Engineer: What surface does this nanobody cover on its target, protein-L-isoaspartate O-methyltransferase from Spirochaetota?

Target sequence: MIDEIKKKEIMESLRERMIKEHLIGRDITDRNVLKAMNEIPRELFIPEKYLIDAYGDHPLPIGHGQTISQPYIVALMTQLAELTGDEKVLEIGCGSGYQAAILSKLASKVYTIERIEALAKRARSTLDSLRISNVEVIHGDGYNGHEKEAPFDAIILTAAPETIPQKLLSQLNNNGRLIAPVGDSIQELVKITRSGNQFHRETITYVRFVPMLKGAINN

Starting binder: QVQLQESGGGLVQPGGSLRLSCAASGLTSSDISTSWYRQAPGKERELVATTSSGTGITQYADSVKGRFTISRDNAKNTVSLQMNSLKPEDTAVYYCNLFEFERFGYGDYWGQGTQVTVSS

Computed backbone of the complex, before any changes:
Amino acid sequence: MIDEIKKKEIMESLRERMIKEHLIGRDITDRNVLKAMNEIPRELFIPEKYLIDAYGDHPLPIGHGQTISQPYIVALMTQLAELTGDEKVLEIGCGSGYQAAILSKLASKVYTIERIEALAKRARSTLDSLRISNVEVIHGDGYNGHEKEAPFDAIILTAAPETIPQKLLSQLNNNGRLIAPVGDSIQELVKITRSGNQFHRETITYVRFVPMLKGAINN
Amino acid sequence: QVQLQESGGGLVQPGGSLRLSCAASGLTSSDISTSWYRQAPGKERELVATTSSGTGITQYADSVKGRFTISRDNAKNTVSLQMNSLKPEDTAVYYCNLFEFERFGYGDYWGQGTQVTVSS
């Protein structure tokens, strides 16, 4: 009881420091993104053994060779999506479920695809524990997108393809935004905006994400 | 390449004290998290204590709070675990674990372990 109260207070303090030093202190200015980052407990999306590092400005392992992304990058990609509350969003690479949880505060509906079954099940469980009901976790191949529910107002890739899959671009709504790391040894974070049949690409910064792999893995 | 060397294990009577040390070499980052784990015979490895240079936070398992103190000597790249009021249930192999953090990644390193035996 007392240890759980002290733990909660420490995590809240570290989260506030993350907001101030790693988000506001850089270029995260969207107040709704900052609010979502403050509301979602990042420590629930990582193995407990990494608890005191949960709010450091770096990735952490979540098992299966996968990571939870750096808090700044999560906030930046969410800000770049320009969400206003009514959007249908697709995420490729659910992982821990953290990015999906942040998106859930800013969009009407989130679909997130995870190729690794164990991670998909764990992410669903974590999202349920937070009573997040507007996220659907799908075990599947991210290269296919989710055509059944297309088009999407925003698509977020949390793993890096060598090139942006045409199938994902075709699933964007008019004026939709795709935010993705792209490349192999040198990766750029790009924002692609659809206007009719045209796509405008903007390079944002250099990044390093895990590679986006084809197929789905059962456990 | 990061390498970890534990020392300070041994045999001690209940109520006694030991001080474990974990010396790290080959570090390329100052943003690190160092932990002590232990594994008793027939049990799973469990977290004992952690200290982070990045956040400045330390944490302890409930079973060792008030008895164990983790500390860092940055000049020597050494993390120590002061273990007081030792009990037979503290008997285990103690392992040093170090995460070395980068902006987009991390390294995860383990020592070979040092035996602590608390016997009456």

Analyst: Mostly loops, with a little helix and strand. The binder's CDR2 lies over target L14 and I52, CDR1 reaches target D53, and CDR3 covers target Y50, H58, L60, P61, T67 and R208. Numbering is sequential along each chain and follows no antibody scheme. All structures and outcomes here are computed predictions, not measurements.

Engineer: Claim: the I57V mutant binds better than the starting design. Agree or disagree?

Analyst: Disagree; it is predicted to be about equal, so I57 stays. In CDR2, valine keeps isoleucine's contacts with target L14 and I52 and adds I10, while binder E102 loses its salt bridge to target R208.

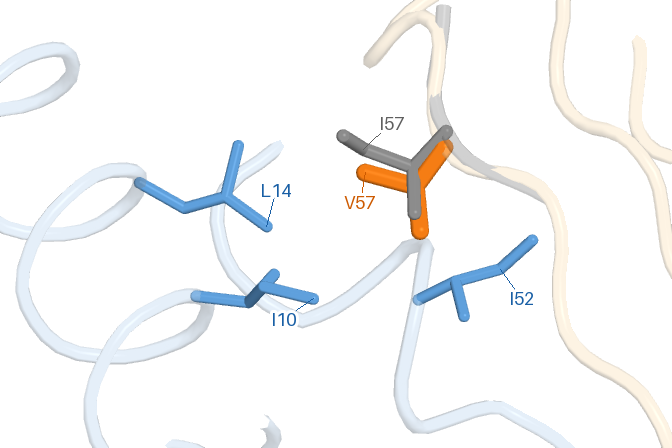
I57V is shown with the old side chain in gray, the new one in orange, and target I10, L14 and I52 in blue. The close-ups each come from a single predicted structure, whose polar contacts are dashed; a bond that most other predictions lack is treated as absent in the text.

Engineer: Verdict on I57L?

Analyst: Strongly beneficial in the prediction, and it becomes the running best. Leucine rests against the same target L14 and I52, and the E102 salt bridge again disappears, so the contacts don't explain the gain. Leucine branches farther from the backbone than isoleucine or valine, which may suit this hydrophobic patch.

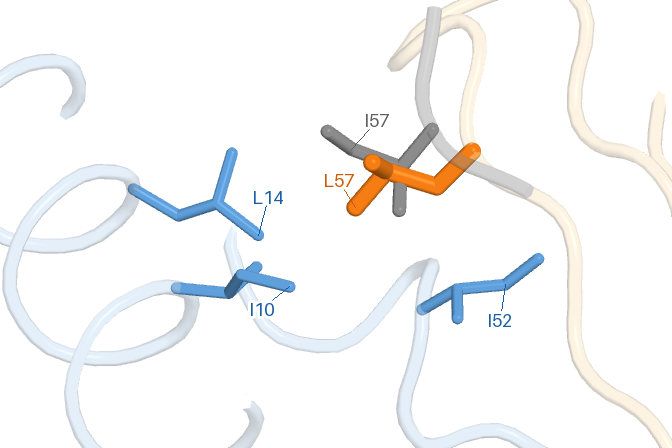
I57L is shown with target I10, L14 and I52.

Engineer: Does F101H make this a weaker binder?

Analyst: Yes, it is predicted to be far weaker, so F101 stays. This CDR3 phenylalanine lies against target D53, H58 and L60. Histidine hydrogen-bonds to D53 and H58, but both it and binder Y106 lose touch with L60. Polar bonds seem a poor trade for that nonpolar contact.

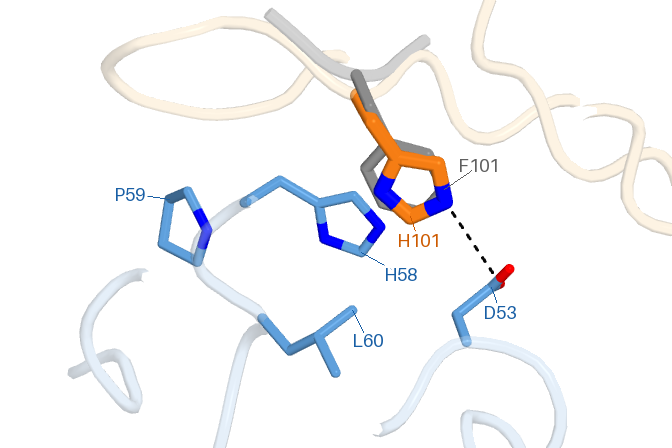
F101H is shown with target D53, H58, P59 and L60.

Engineer: I'm worried E102Y might wreck binding. Should I be?

Analyst: No, it seems to leave predicted binding alone, and it is not kept. In the running best, this CDR3 glutamate only grazes target H58, P59 and R208, and tyrosine just brushes H58.

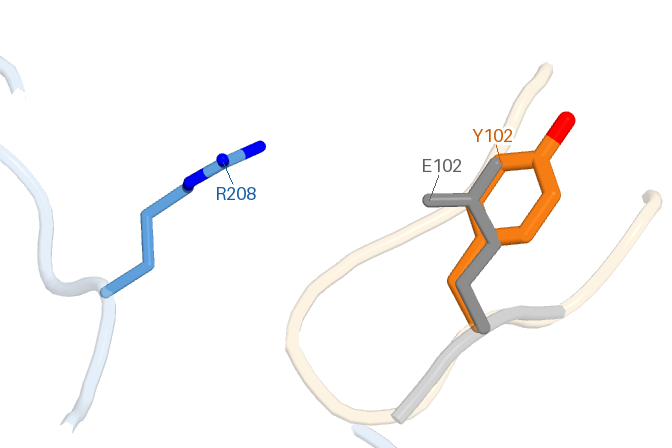
E102Y is shown with target R208.

Engineer: After T58L/F101I, does binding go down?

Analyst: Yes, predicted binding drops steeply, and neither mutation is kept. Binder T58 in CDR2 only skims target I52, whereas F101 sits against target D53, H58 and L60. The mutant cannot be placed reliably, so its contacts are unknown. Losing the aromatic ring may hurt, but either change could be responsible.

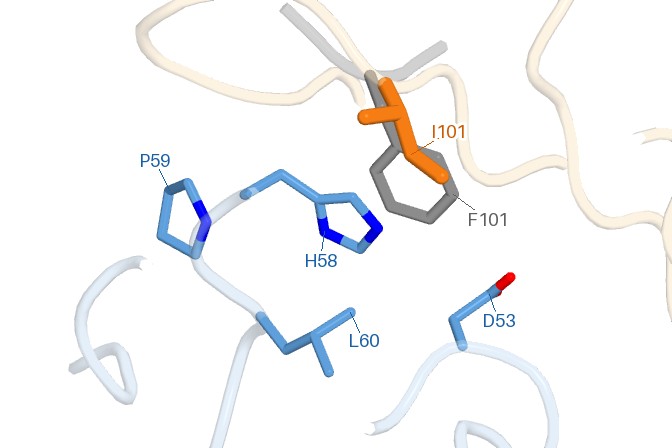
F101I is shown with target D53, H58, P59 and L60.

Engineer: Claim: the E102Q mutant binds better than the running best. Agree or disagree?

Analyst: Disagree; it is modelled as about equal, so E102 stays. Glutamine removes the charge and retains only a faint contact with target H58, which suggests this position contributes little.

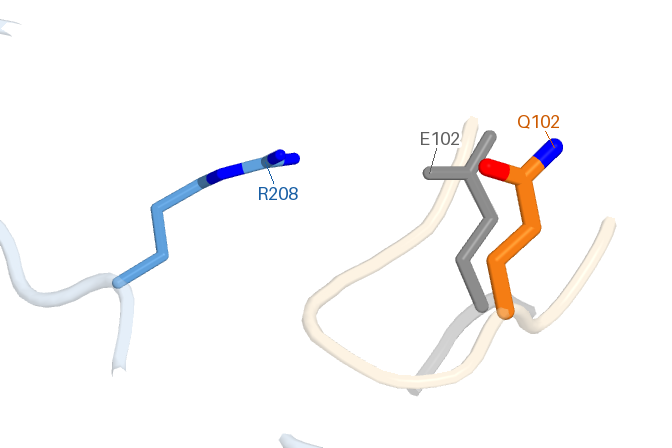
E102Q is shown with target R208.

Engineer: Verdict on F101W?

Analyst: Predicted to be beneficial, and it joins I57L in the running best. Tryptophan holds on to target D53, H58 and L60 and extends to P61. Its larger ring probably covers more nonpolar surface, where histidine gives some up. Elsewhere, binder T55 loses a hydrogen bond to the backbone of target I52, and binder Y106 loses contact with target P59.

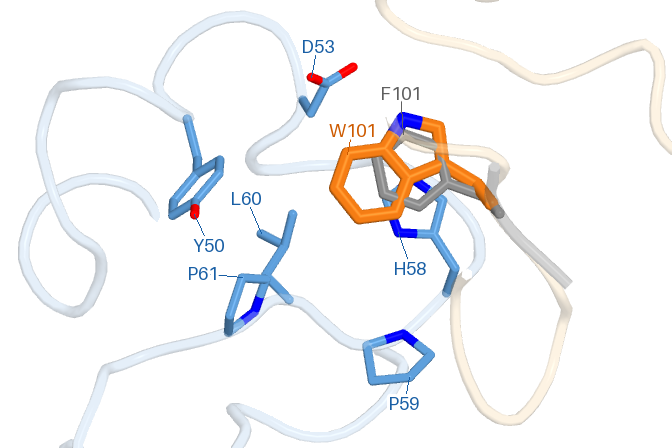
F101W is shown with target Y50, D53, H58, P59, L60 and P61.

Engineer: Does T51M/R103M weaken binding?

Analyst: Yes, it is predicted to be much weaker, and the pair is dropped. Binder T51 in CDR2 hardly meets target I52, while R103 in CDR3 leans on target Q70 near the like-charged R26. Removing that repulsion might sound helpful, but the mutant has no dependable binding position, and the two effects cannot be separated.

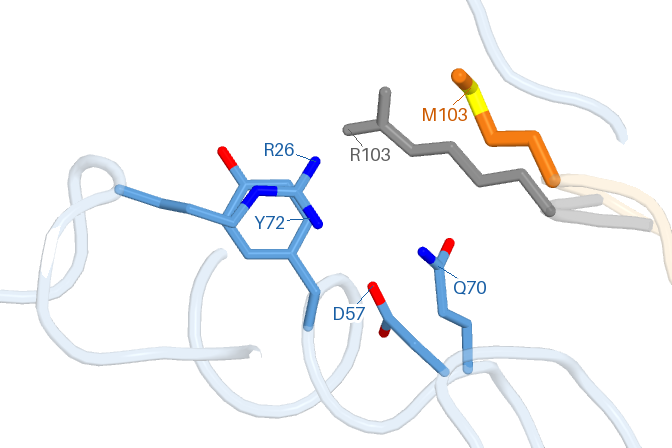
R103M is shown with target R26, D57, Q70 and Y72.

Engineer: Should I worry that S52P/F104W might wreck binding?

Analyst: Yes, binding is predicted to worsen greatly, so the running best stands. Binder S52 in CDR2 touches target I52 and hydrogen-bonds to D53, while F104 in CDR3 lies on target V207 and R208. Proline removes the hydroxyl and constrains the backbone, and tryptophan adds bulk. Either could be at fault, and the mutant's placement is too uncertain to tell.

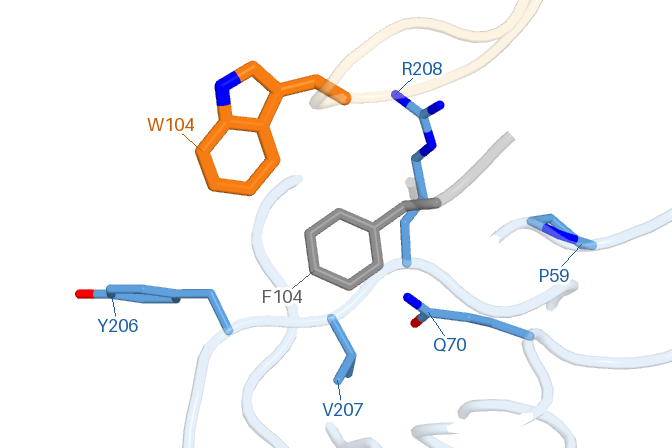
F104W is shown with target P59, Q70, Y206, V207 and R208, with the mutant laid onto the earlier design's pose.

Engineer: After Y106L, does binding go down?

Analyst: Yes, computed binding falls sharply, so Y106 stays. This CDR3 tyrosine spans target L60, P61 and T67. No trustworthy arrangement emerges with leucine, which plausibly lacks the reach and flat face to cover that patch.

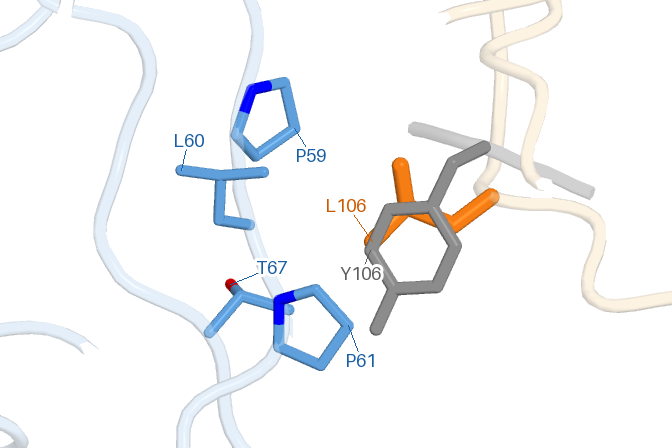
Y106L is shown with target P59, L60, P61 and T67.

Engineer: Claim: the S33D mutant binds better than the running best. Agree or disagree?

Analyst: Disagree; it is predicted to bind far worse and is set aside. Binder S33 in CDR1 hydrogen-bonds to target D53. Aspartate would put a negative charge beside another, so repulsion is a reasonable inference, though the mutant's contacts cannot be read with confidence.

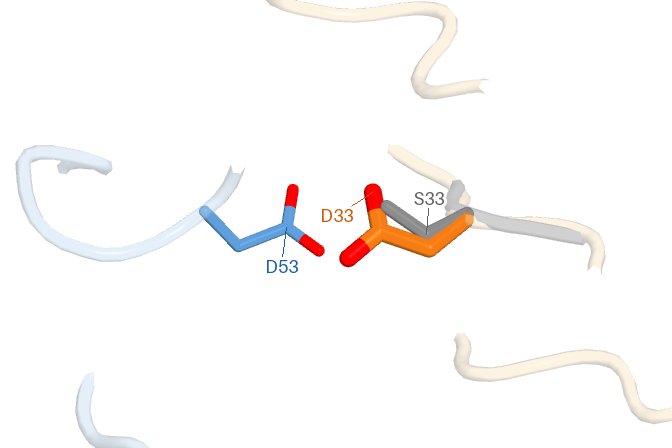
S33D is shown with target D53, with the mutant laid onto the earlier design's pose.

Engineer: Verdict on T55S/E102Y?

Analyst: Beneficial in the prediction, and both enter the running best. In CDR2, T55 rests on target L14, whereas serine hydrogen-bonds to the backbone of target I52. Binder Y102, like the glutamate, only skims target D57, H58 and P59. Binder R103 gains a salt bridge to target D57, while binder Q59 loses its bond to the target E48 backbone and binder K65 leaves target M1. E102Y alone is neutral in an earlier design, which hints at a role for serine, but no mutant isolates T55S.

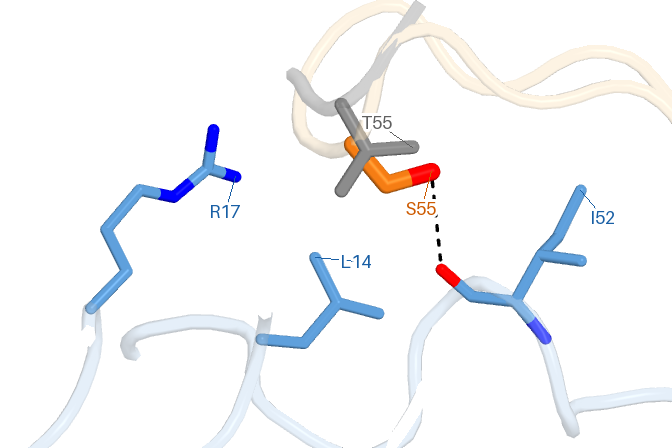
T55S is shown with target L14, R17 and I52.

Engineer: Does G54K/S55D make this a weaker binder?

Analyst: Yes, weaker as modelled, and neither is kept. In CDR2, G54 scarcely reaches target R17, and lysine finds no lasting partner. Aspartate trades serine's backbone bond for a salt bridge with R17. Binder Q59 and K65 regain their contacts, but binder S52 loses its hold on target I52 and D53. Those losses may outweigh the gains, though neither mutation can be singled out.

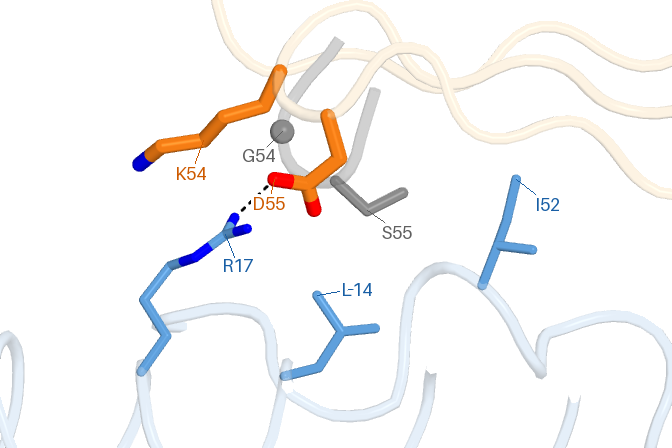
G54K/S55D is shown with target L14, R17 and I52.

Engineer: I'm worried S33K might wreck binding. Should I be?

Analyst: Yes, binding is predicted to be far worse, so S33 stays. Lysine forms a salt bridge with target D53, presses against I52 and D53, and bonds to the K49 backbone. However, binder L47 in the framework leaves target K49, binder S52 loses its bond to target D53, and binder R103 loses its bridge to target D57. Since both charges fare badly here, the site probably needs a small side chain.

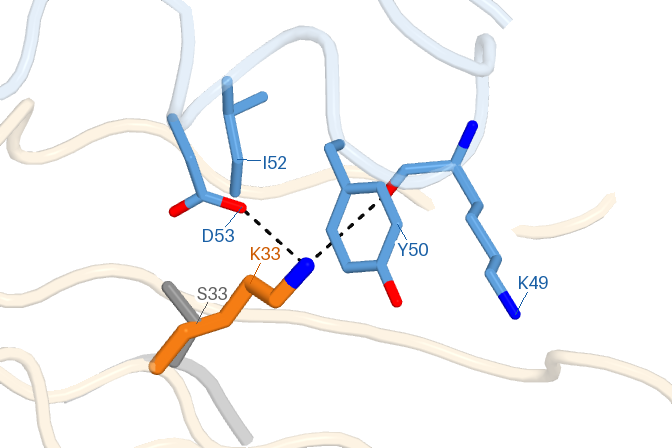
S33K is shown with target K49, Y50, I52 and D53.

Engineer: After Y102H, does binding go down?

Analyst: No, predicted binding stays about level, and Y102 remains. Both rings make only glancing contact with target D57, H58 and P59, as fits a tolerant position at the edge of the interface.

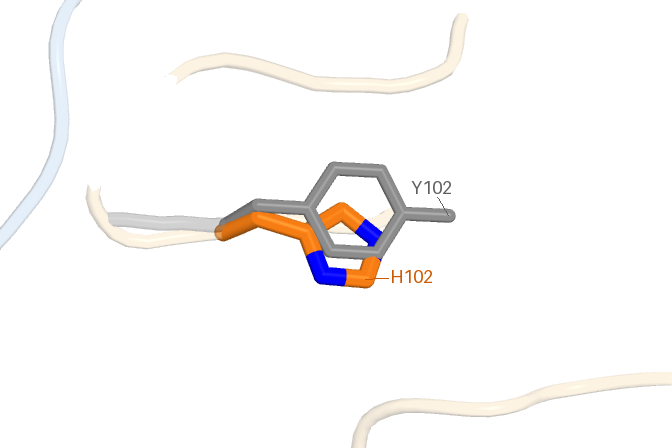
Y102H is shown with no target residue close enough to be drawn.

Engineer: Claim: the W101F/F104E mutant binds better than the running best. Agree or disagree?

Analyst: Disagree; it is predicted to be about equal and is not adopted. Phenylalanine at 101 gives up target P61. F104 rests on target R208, whereas glutamate only brushes R208 and P59. Meanwhile, binder Q59 bonds to the backbone of target K49, and framework D62 and K65 to that of target M1. These bonds may offset the lost packing, but the separate effect of F104E is unknown.

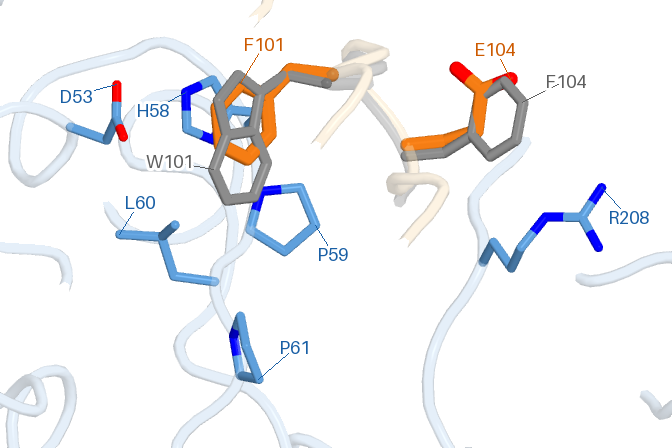
W101F/F104E is shown with target D53, H58, P59, L60, P61 and R208.

Engineer: Which design ranks best overall?

Analyst: The one carrying T55S/I57L/F101W/E102Y. It is predicted to bind far better than the start, with a confidently modelled interface.

Its sequence: QVQLQESGGGLVQPGGSLRLSCAASGLTSSDISTSWYRQAPGKERELVATTSSGSGLTQYADSVKGRFTISRDNAKNTVSLQMNSLKPEDTAVYYCNLFEWYRFGYGDYWGQGTQVTVSS

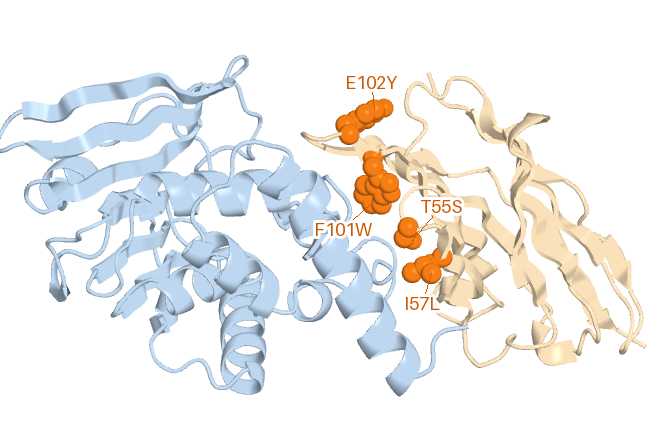
The whole final complex is shown with the target in pale blue, the binder in pale orange, and the side chains that differ from the start as orange spheres.

Engineer: What does this target want from a binder?

Analyst: The predictions favor covering two nonpolar patches. Against target I10, L14 and I52, they prefer leucine at binder position 57 to isoleucine or valine. Around target L60 and P61, they favor large aromatics: tryptophan over phenylalanine at binder 101, with histidine far behind, and tyrosine over leucine at 106.

Around target D53 and the I52 backbone, they favor small hydrogen-bonding side chains, namely the serines at binder 33, 52 and 55, although the evidence for 52 and 55 comes from paired mutations. Binder 102 accepts glutamate, glutamine, tyrosine or histidine about equally.

They argue against charged residues at binder 33, against giving up nonpolar contact for hydrogen bonds at 101, and against new salt bridges that come at the cost of neighboring contacts.